Interviewer: The target is the ubiquitin-like protein ATG12: MAAALLAPPASRKVVILFRSTGDAPILKQSKFKIAAGERFSKVIEFLRRQLHRDTLFLYVNSAFSPSPDDLIADLADAFAVDGKLIVNYACTHAWG

The starting minibinder is: SHPIPVDVDFSKLSPRDLENVARQNGADLREVRREAETSAEAREDVRDFIRYLRRMLAHARRHPELRELARLVERILGAL

The two are predicted to dock like this:
Amino acid sequence: MAAALLAPPASRKVVILFRSTGDAPILKQSKFKIAAGERFSKVIEFLRRQLHRDTLFLYVNSAFSPSPDDLIADLADAFAVDGKLIVNYACTHAWG
Amino acid sequence: SHPIPVDVDFSKLSPRDLENVARQNGADLREVRREAETSAEAREDVRDFIRYLRRMLAHARRHPELRELARLVERILGAL
């Protein structure tokens, strides 16, 4: 049964689903896959480019703000739901 | 590697939104193709972009109101 796991590690992809929160713009194309070996900084840079915004607040699991240095594989292992890593984004910090 | 779009329900997007998405993916594909000359991972990414665009083309061909989208995606794929 382990033979199915012999694919090169660099070929593993993680599906990321971006969800806007607050007043952040809704992406028309919100689901992407990225190599599991990338760091979260790649996700941040990508989303900044997609939204044309330099200031974004990203978090997973409704509250955890990943470090730019966190490995996508580790975030997926810890937080993925239904095969997807849900990344929430906001353009402003949530204030009461 | 470049983040690659995954299936979206194309029926939920307007024709204009679909055309914009197609143009974005065409530009991204051209960029990743240059990387694929020296990277096996980027070659896999190219195949994934092409698969996504082919799914969009199949959707467009099933919907007469999306004729211009079909032509646009055909041009993007034909330029490869």
């Amino acid at each position: 049964m382990a033979a199915a796991l012999l694919a090169p590690p660099a070929s593993r992809k993680v599906v990321i689903l971006f969800r806007s929160t607050g007043d952040a713009p809704i992406l028309k194309q919100s689901k992407f896959k990225i190599a599991a070996g990338e760091r979260f900084s790649k996700v941040i840079e990508f989303l900044r480019r997609q939204l044309h915004r330099d200031t974004l607040f990203l978090y997973v699991n409704s509250a955890f703000s990943p470090s730019p240095d966190d490995l996508i594989a580790d975030l997926a292992d810890a937080f993925a739901v239904d095969g997807k890593l849900i990344v929430n984004y906001a353009c402003t910090h949530a204030w009461g | 590697s470049h983040p690659i779009p995954v299936d979206v329900d194309f029926s939920k997007l307007s024709p204009r939104d679909l055309e914009n998405v197609a143009r974005q993916n065409g530009a991204d594909l051209r960029e990743v193709r240059r990387e694929a000359e020296t990277s096996a991972e980027a070659r896999e990414d190219v195949r994934d972009f092409i698969r996504y665009l082919r799914r969009m083309l199949a959707h467009a061909r099933r919907h007469p109101e999306l004729r211009e989208l079909a032509r646009l995606v055909e041009r993007i794929l034909g330029a490869l």

Designer: All structures here, and the effect of every mutation, are computed predictions rather than measurements.

Interviewer: Is the binder's Q24F variant predicted to bind the target more strongly?

Designer: Yes, it appears to, and it becomes the incumbent, the design that later steps build on. In the binder's first helix, Gln24 only grazes target Gln50, whereas Phe24 rests against both Arg49 and Gln50. The ring probably covers the nonpolar stems of those side chains.

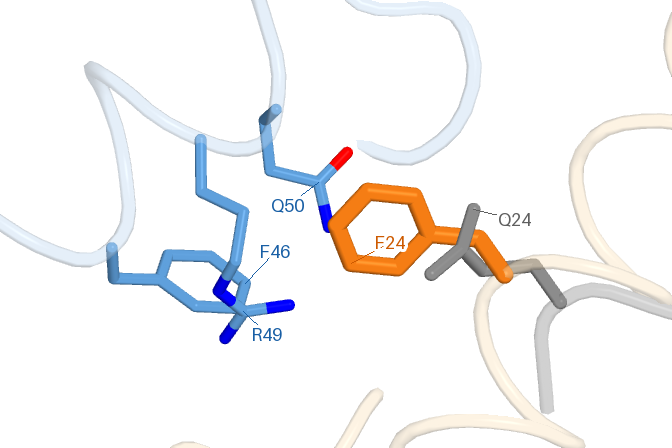
Q24F with target Phe46, Arg49 and Gln50, showing the old side chain in gray, the new one in orange and target residues in blue. These views use one predicted model apiece and draw its polar contacts as dashes; the text counts only contacts that most of the models share.

Interviewer: How do S1E and L13Q together change affinity?

Designer: They are predicted to lower it sharply. Binder Ser1 has a backbone hydrogen bond to target Glu38, and loop residue Leu13 brushes target Lys28. The variant cannot be placed reliably, so repulsion between the new glutamate and Glu38 is only a guess.

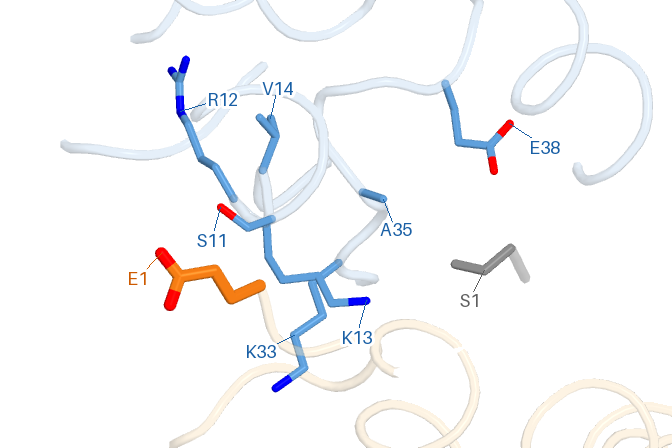
S1E, laid onto the incumbent's pose, with target Lys13, Ala35 and Glu38.

Interviewer: How would binding shift with D17W and V21G?

Designer: It would likely weaken greatly, with no dependable pose predicted. In the first helix, Asp17 forms a salt bridge with target Lys28, and Val21 contacts target Gln29. Losing either could matter, and glycine may also loosen the helix.

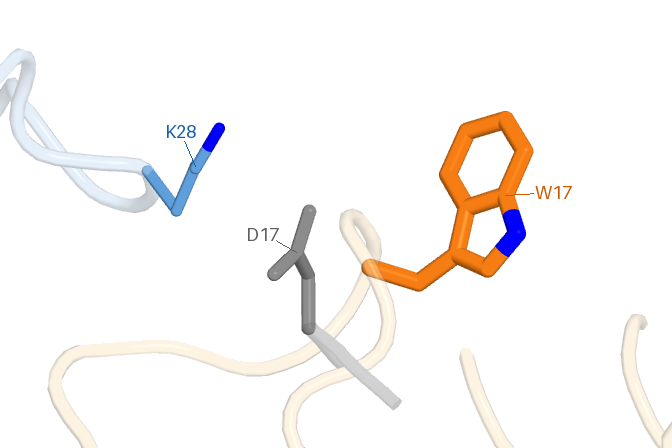
D17W, laid onto the incumbent's pose, with target Lys28.

Interviewer: What would you expect from I4V?

Designer: Expect stronger binding, so it is carried forward. Like isoleucine, valine in this loop touches target Lys33 and shares a backbone hydrogen bond with it. The gains are nearby: binder Ser1 engages target Ala35 and Glu38, and binder His2 meets target Phe46. The smaller side chain may let the loop settle better.

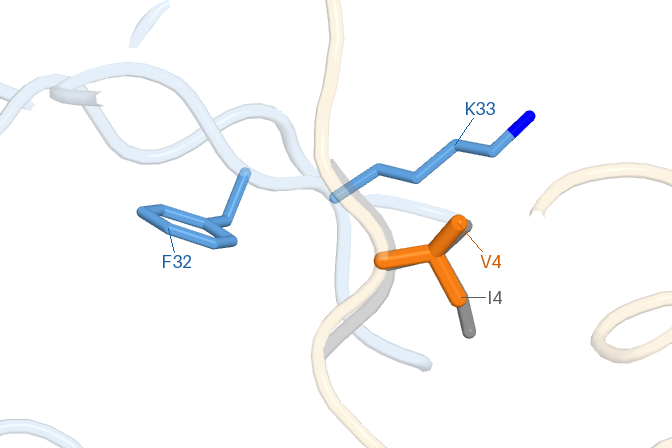
I4V with target Phe32 and Lys33.

Interviewer: How does V21L stack up against the incumbent?

Designer: Far behind it in predicted binding. Val21 sits against target Gln29, while the leucine variant has no trustworthy pose. The longer side chain may fit poorly in this particular sequence, but the contacts cannot confirm that.

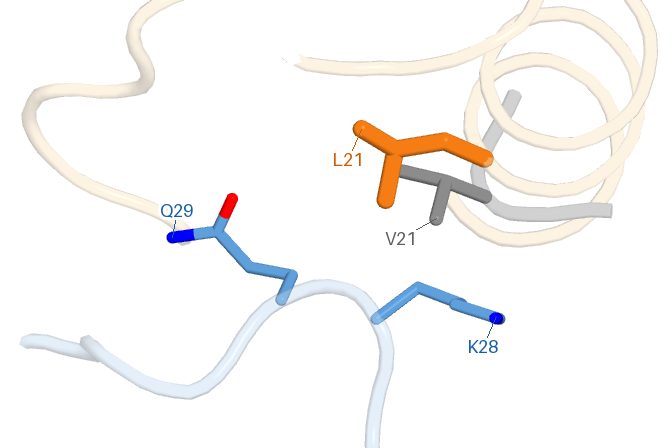
V21L with target Lys28 and Gln29.

Interviewer: Is a variant with L13F and F24S predicted to bind more strongly?

Designer: No, it appears to bind more weakly. Position 13 still touches target Lys28, but Ser24 loses target Arg49 and scarcely reaches Gln50. Binder Tyr52 also stops resting on target Gln29. Losing the ring at 24 is a plausible cause, given Q24F, though L13F may contribute.

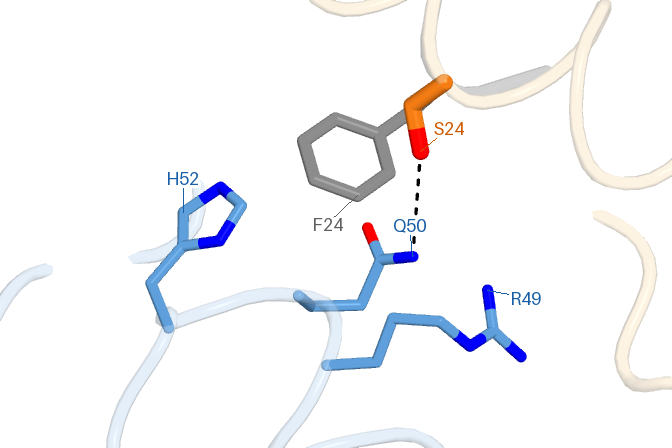
F24S with target Arg49, Gln50 and His52.

Interviewer: How do D17P and Y52F change affinity?

Designer: Predicted affinity falls steeply, and the pose becomes uncertain. Proline removes the charge that pairs with target Lys28 and may distort the first helix. In the second helix, phenylalanine lacks the hydroxyl with which Tyr52 hydrogen-bonds to target Gln29. Either could be responsible.

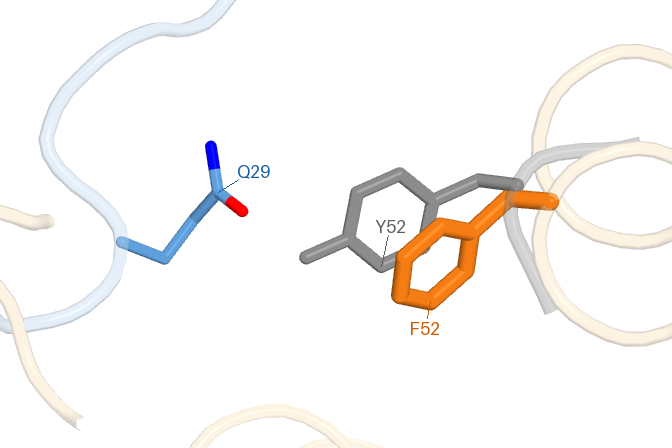
Y52F, laid onto the incumbent's pose, with target Gln29.

Interviewer: How would binding shift if the binder took on P3L and V21L?

Designer: It is predicted to strengthen, and both join the incumbent. In the loop, Pro3 contacts target Phe32, Ile34 and Phe46; Leu3 keeps those and adds Phe18 and Lys42, apparently filling a largely hydrophobic pocket. Leu21 still meets target Gln29, and binder Phe24 reaches Phe46, although Ser1 and His2 lose contacts. Since V21L alone fares badly, P3L accounts for the reversal, but whether Leu21 now helps is unknown.

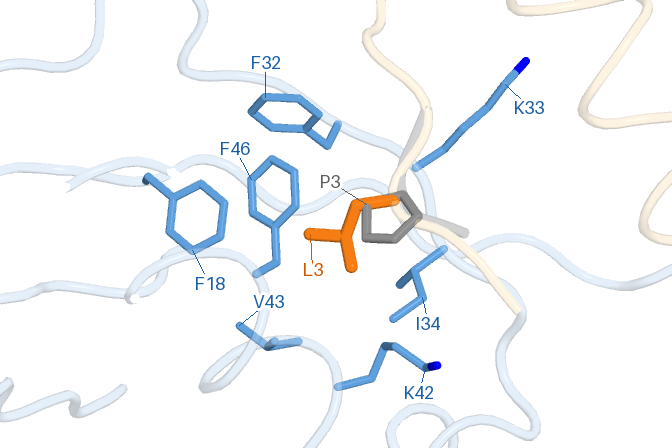
P3L with target Phe18, Phe32, Ile34, Lys42 and Phe46.

Interviewer: What would you expect from Y52M?

Designer: Expect much weaker binding. Tyr52 lies against target Gln29 and hydrogen-bonds to it, while methionine makes no lasting target contact. Binder Phe24 also loses target Phe46. A rigid ring with a polar tip seems to suit this spot.

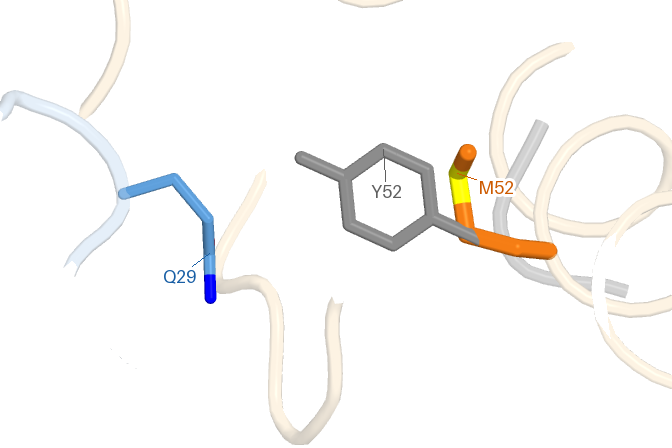
Y52M with target Gln29.

Interviewer: How does D7Y with E41S compare with the incumbent?

Designer: It is predicted to fall far behind, without a reliable pose. Loop residue Asp7 only skims target Gln29, but Glu41, in the second helix, hydrogen-bonds to target Ser11 and pairs with Lys13. Removing acids beside this lysine-rich surface may be costly, though the mutations cannot be separated.

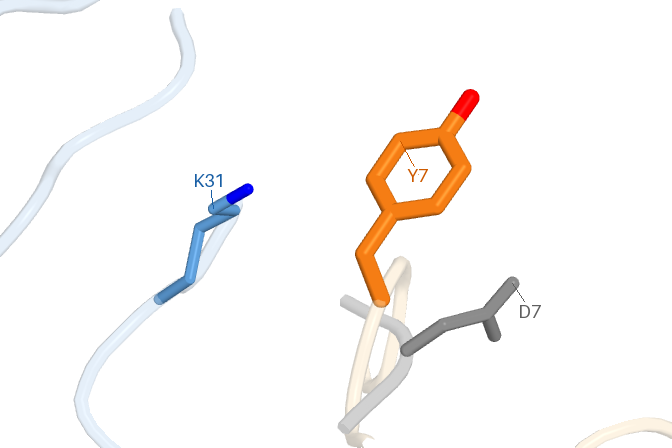
D7Y, laid onto the incumbent's pose, with target Lys31.

Interviewer: Are V32A and I50V together predicted to strengthen binding?

Designer: Yes, they appear to, and both are kept. These positions, in the first and second helices, have no persistent target contact before or after. Elsewhere, binder Ser1 regains its Ala35 and Glu38 contacts and Asp7 pairs with target Lys31, while Val4 loses its packing against target Lys33 and Glu41 its salt bridge to target Lys13. The helices may settle differently, but the contacts offer no direct explanation.

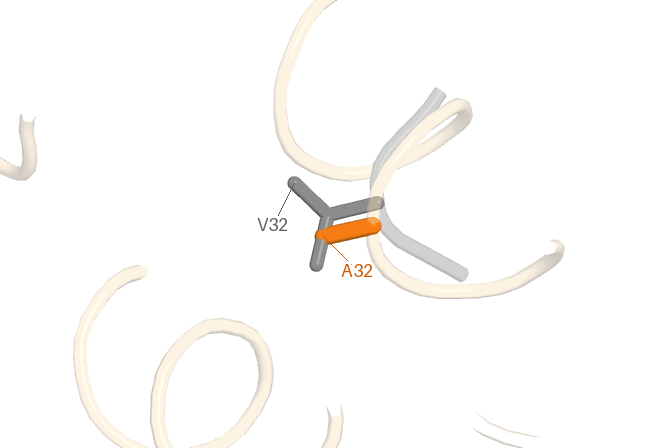
V32A, with no target residue near enough to draw.

Interviewer: How does E44D change affinity?

Designer: It is predicted to leave it about unchanged, so Glu44 stays. That second-helix residue hydrogen-bonds to target Ser11 and forms a salt bridge with Lys13. The shorter aspartate loses these, but binder Glu41 picks up a hydrogen bond to Ser11, perhaps compensating.

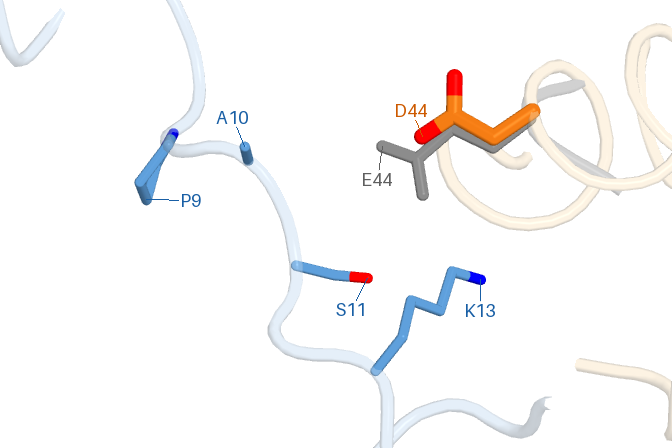
E44D with target Ser11 and Lys13.

Interviewer: How would binding shift with G26A?

Designer: No real shift is predicted, and the incumbent stands. Neither residue holds a target contact from this first-helix position, and the added methyl group seems tolerated.

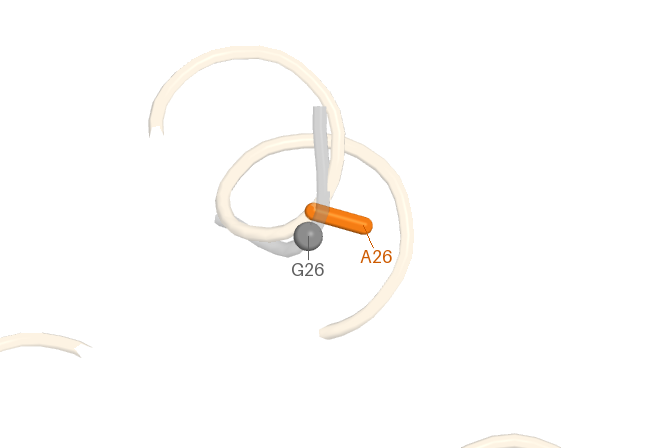
G26A, with no target residue near enough to draw.

Interviewer: What would you expect from a step combining L3R and D28H?

Designer: Expect far weaker binding, with no settled pose. Arginine would bring charge into Leu3's hydrophobic pocket, near target Lys42. Histidine would give up the salt bridge from Asp28, in the first helix, to target Arg49. Both are plausible costs.

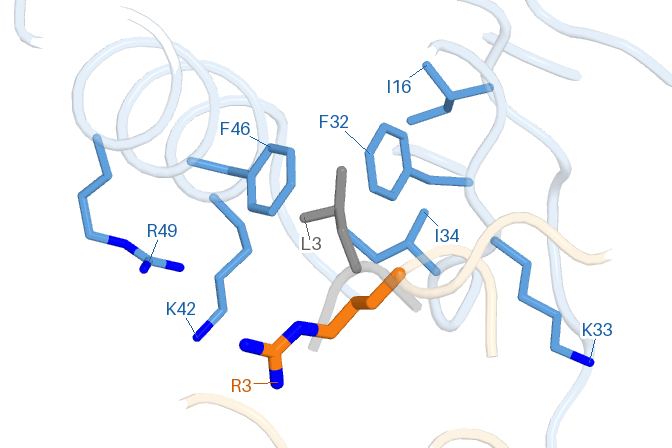
L3R, laid onto the incumbent's pose, with target Phe32, Ile34, Lys42 and Phe46.

Interviewer: How does E41T with D45Q stack up?

Designer: Behind the incumbent in predicted binding. Glu41 rests against target Ser11 and Ala35, while threonine just grazes Ala35. Also in the second helix, Gln45 loses Asp45's salt bridge to target Lys13, and Glu44 lets go of Ser11. These losses seem to outweigh renewed packing by binder Val4 and any relief of repulsion between Glu41 and target Glu38.

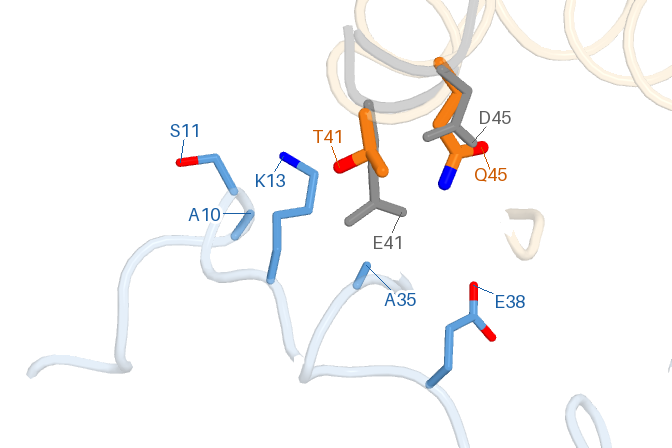
E41T and D45Q with target Ser11, Lys13, Ala35 and Glu38.

Interviewer: Is a variant with V4F and V8L predicted to bind more strongly?

Designer: No, it appears to bind much more weakly. Phe4 keeps the backbone hydrogen bond to target Lys33 and leans against it, but loop positions 8 and 5 both lose target Gln29. Binder Ser1 loses contacts with Ala35 and Glu38 too. Extra bulk at either position may displace the loop.

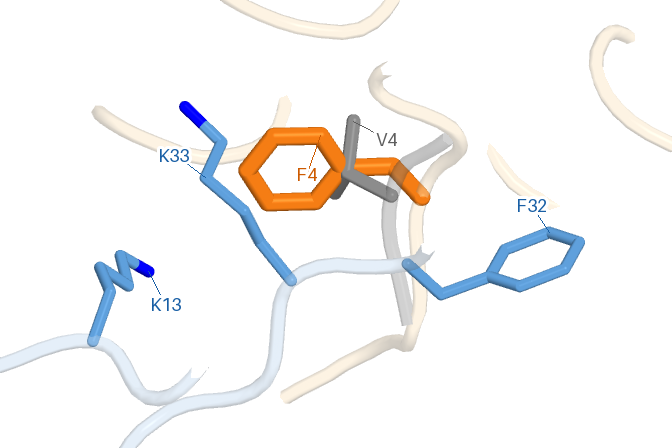
V4F with target Lys13, Phe32 and Lys33.

Interviewer: How do L3Y and P5M change affinity?

Designer: They are predicted to lower it greatly, leaving no credible pose. Tyrosine may be too large or polar for Leu3's pocket. Methionine removes the rigidity of Pro5, which nestles against target Gln29 and Phe32. This step cannot distinguish those explanations.

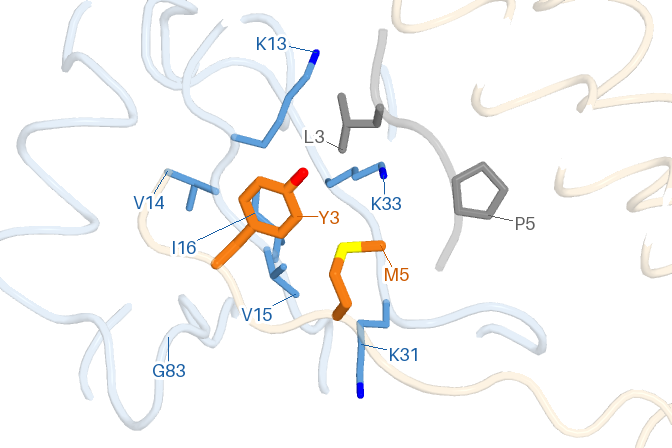
L3Y and P5M, laid onto the incumbent's pose, with target Ile16, Lys31 and Lys33.

Interviewer: Which design ranks best overall?

Designer: The one carrying P3L, I4V, V21L, Q24F, V32A and I50V. Its interface is confidently modelled, and its predicted binding is far better than the starting design's.

Its sequence is: SHLVPVDVDFSKLSPRDLENLARFNGADLREARREAETSAEAREDVRDFVRYLRRMLAHARRHPELRELARLVERILGAL

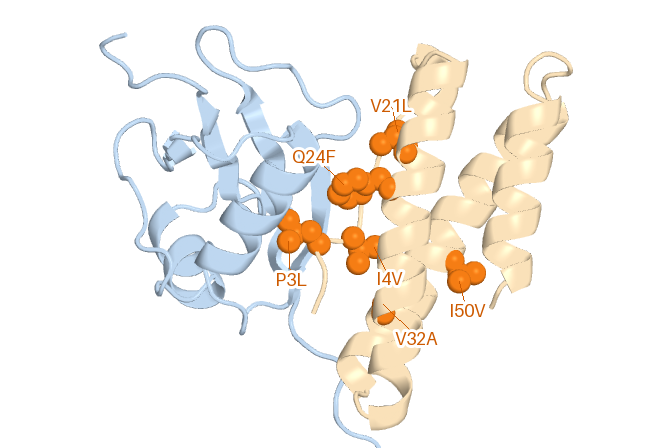
The final complex, with the target in pale blue, the binder in pale orange and side chains that differ from the start as orange spheres.

Interviewer: What does this target want from a binder?

Designer: The predictions favor an extended loop whose backbone, at positions 4 and 6, pairs with target Lys33 and Lys31. They favor a compact valine at 4 and, at 3, a leucine reaching target Phe18, Phe32, Ile34 and Phe46. An aromatic ring at 24 covers the target's helix at Phe46, Arg49 and Gln50. Tyrosine at 52 offers target Gln29 a ring and a hydrogen bond, with binder Pro5, Val8 and Leu21 gathered around it.

Acidic side chains meet the target's positive charges: binder Asp7 with Lys31, Asp17 with Lys28, Asp28 with Arg49, Glu44 and Asp45 with Lys13, and Asp48 with Lys33. Their individual worth is mostly unresolved, and Glu44's contacts appear dispensable.

The predictions disfavor methionine at 52, and leucine at 21 while position 3 is still proline. On the less certain evidence of paired mutations, they also disfavor arginine or tyrosine at 3, extra bulk along the loop, a small polar residue at 24, glycine at 21, and removing the acids that face the target.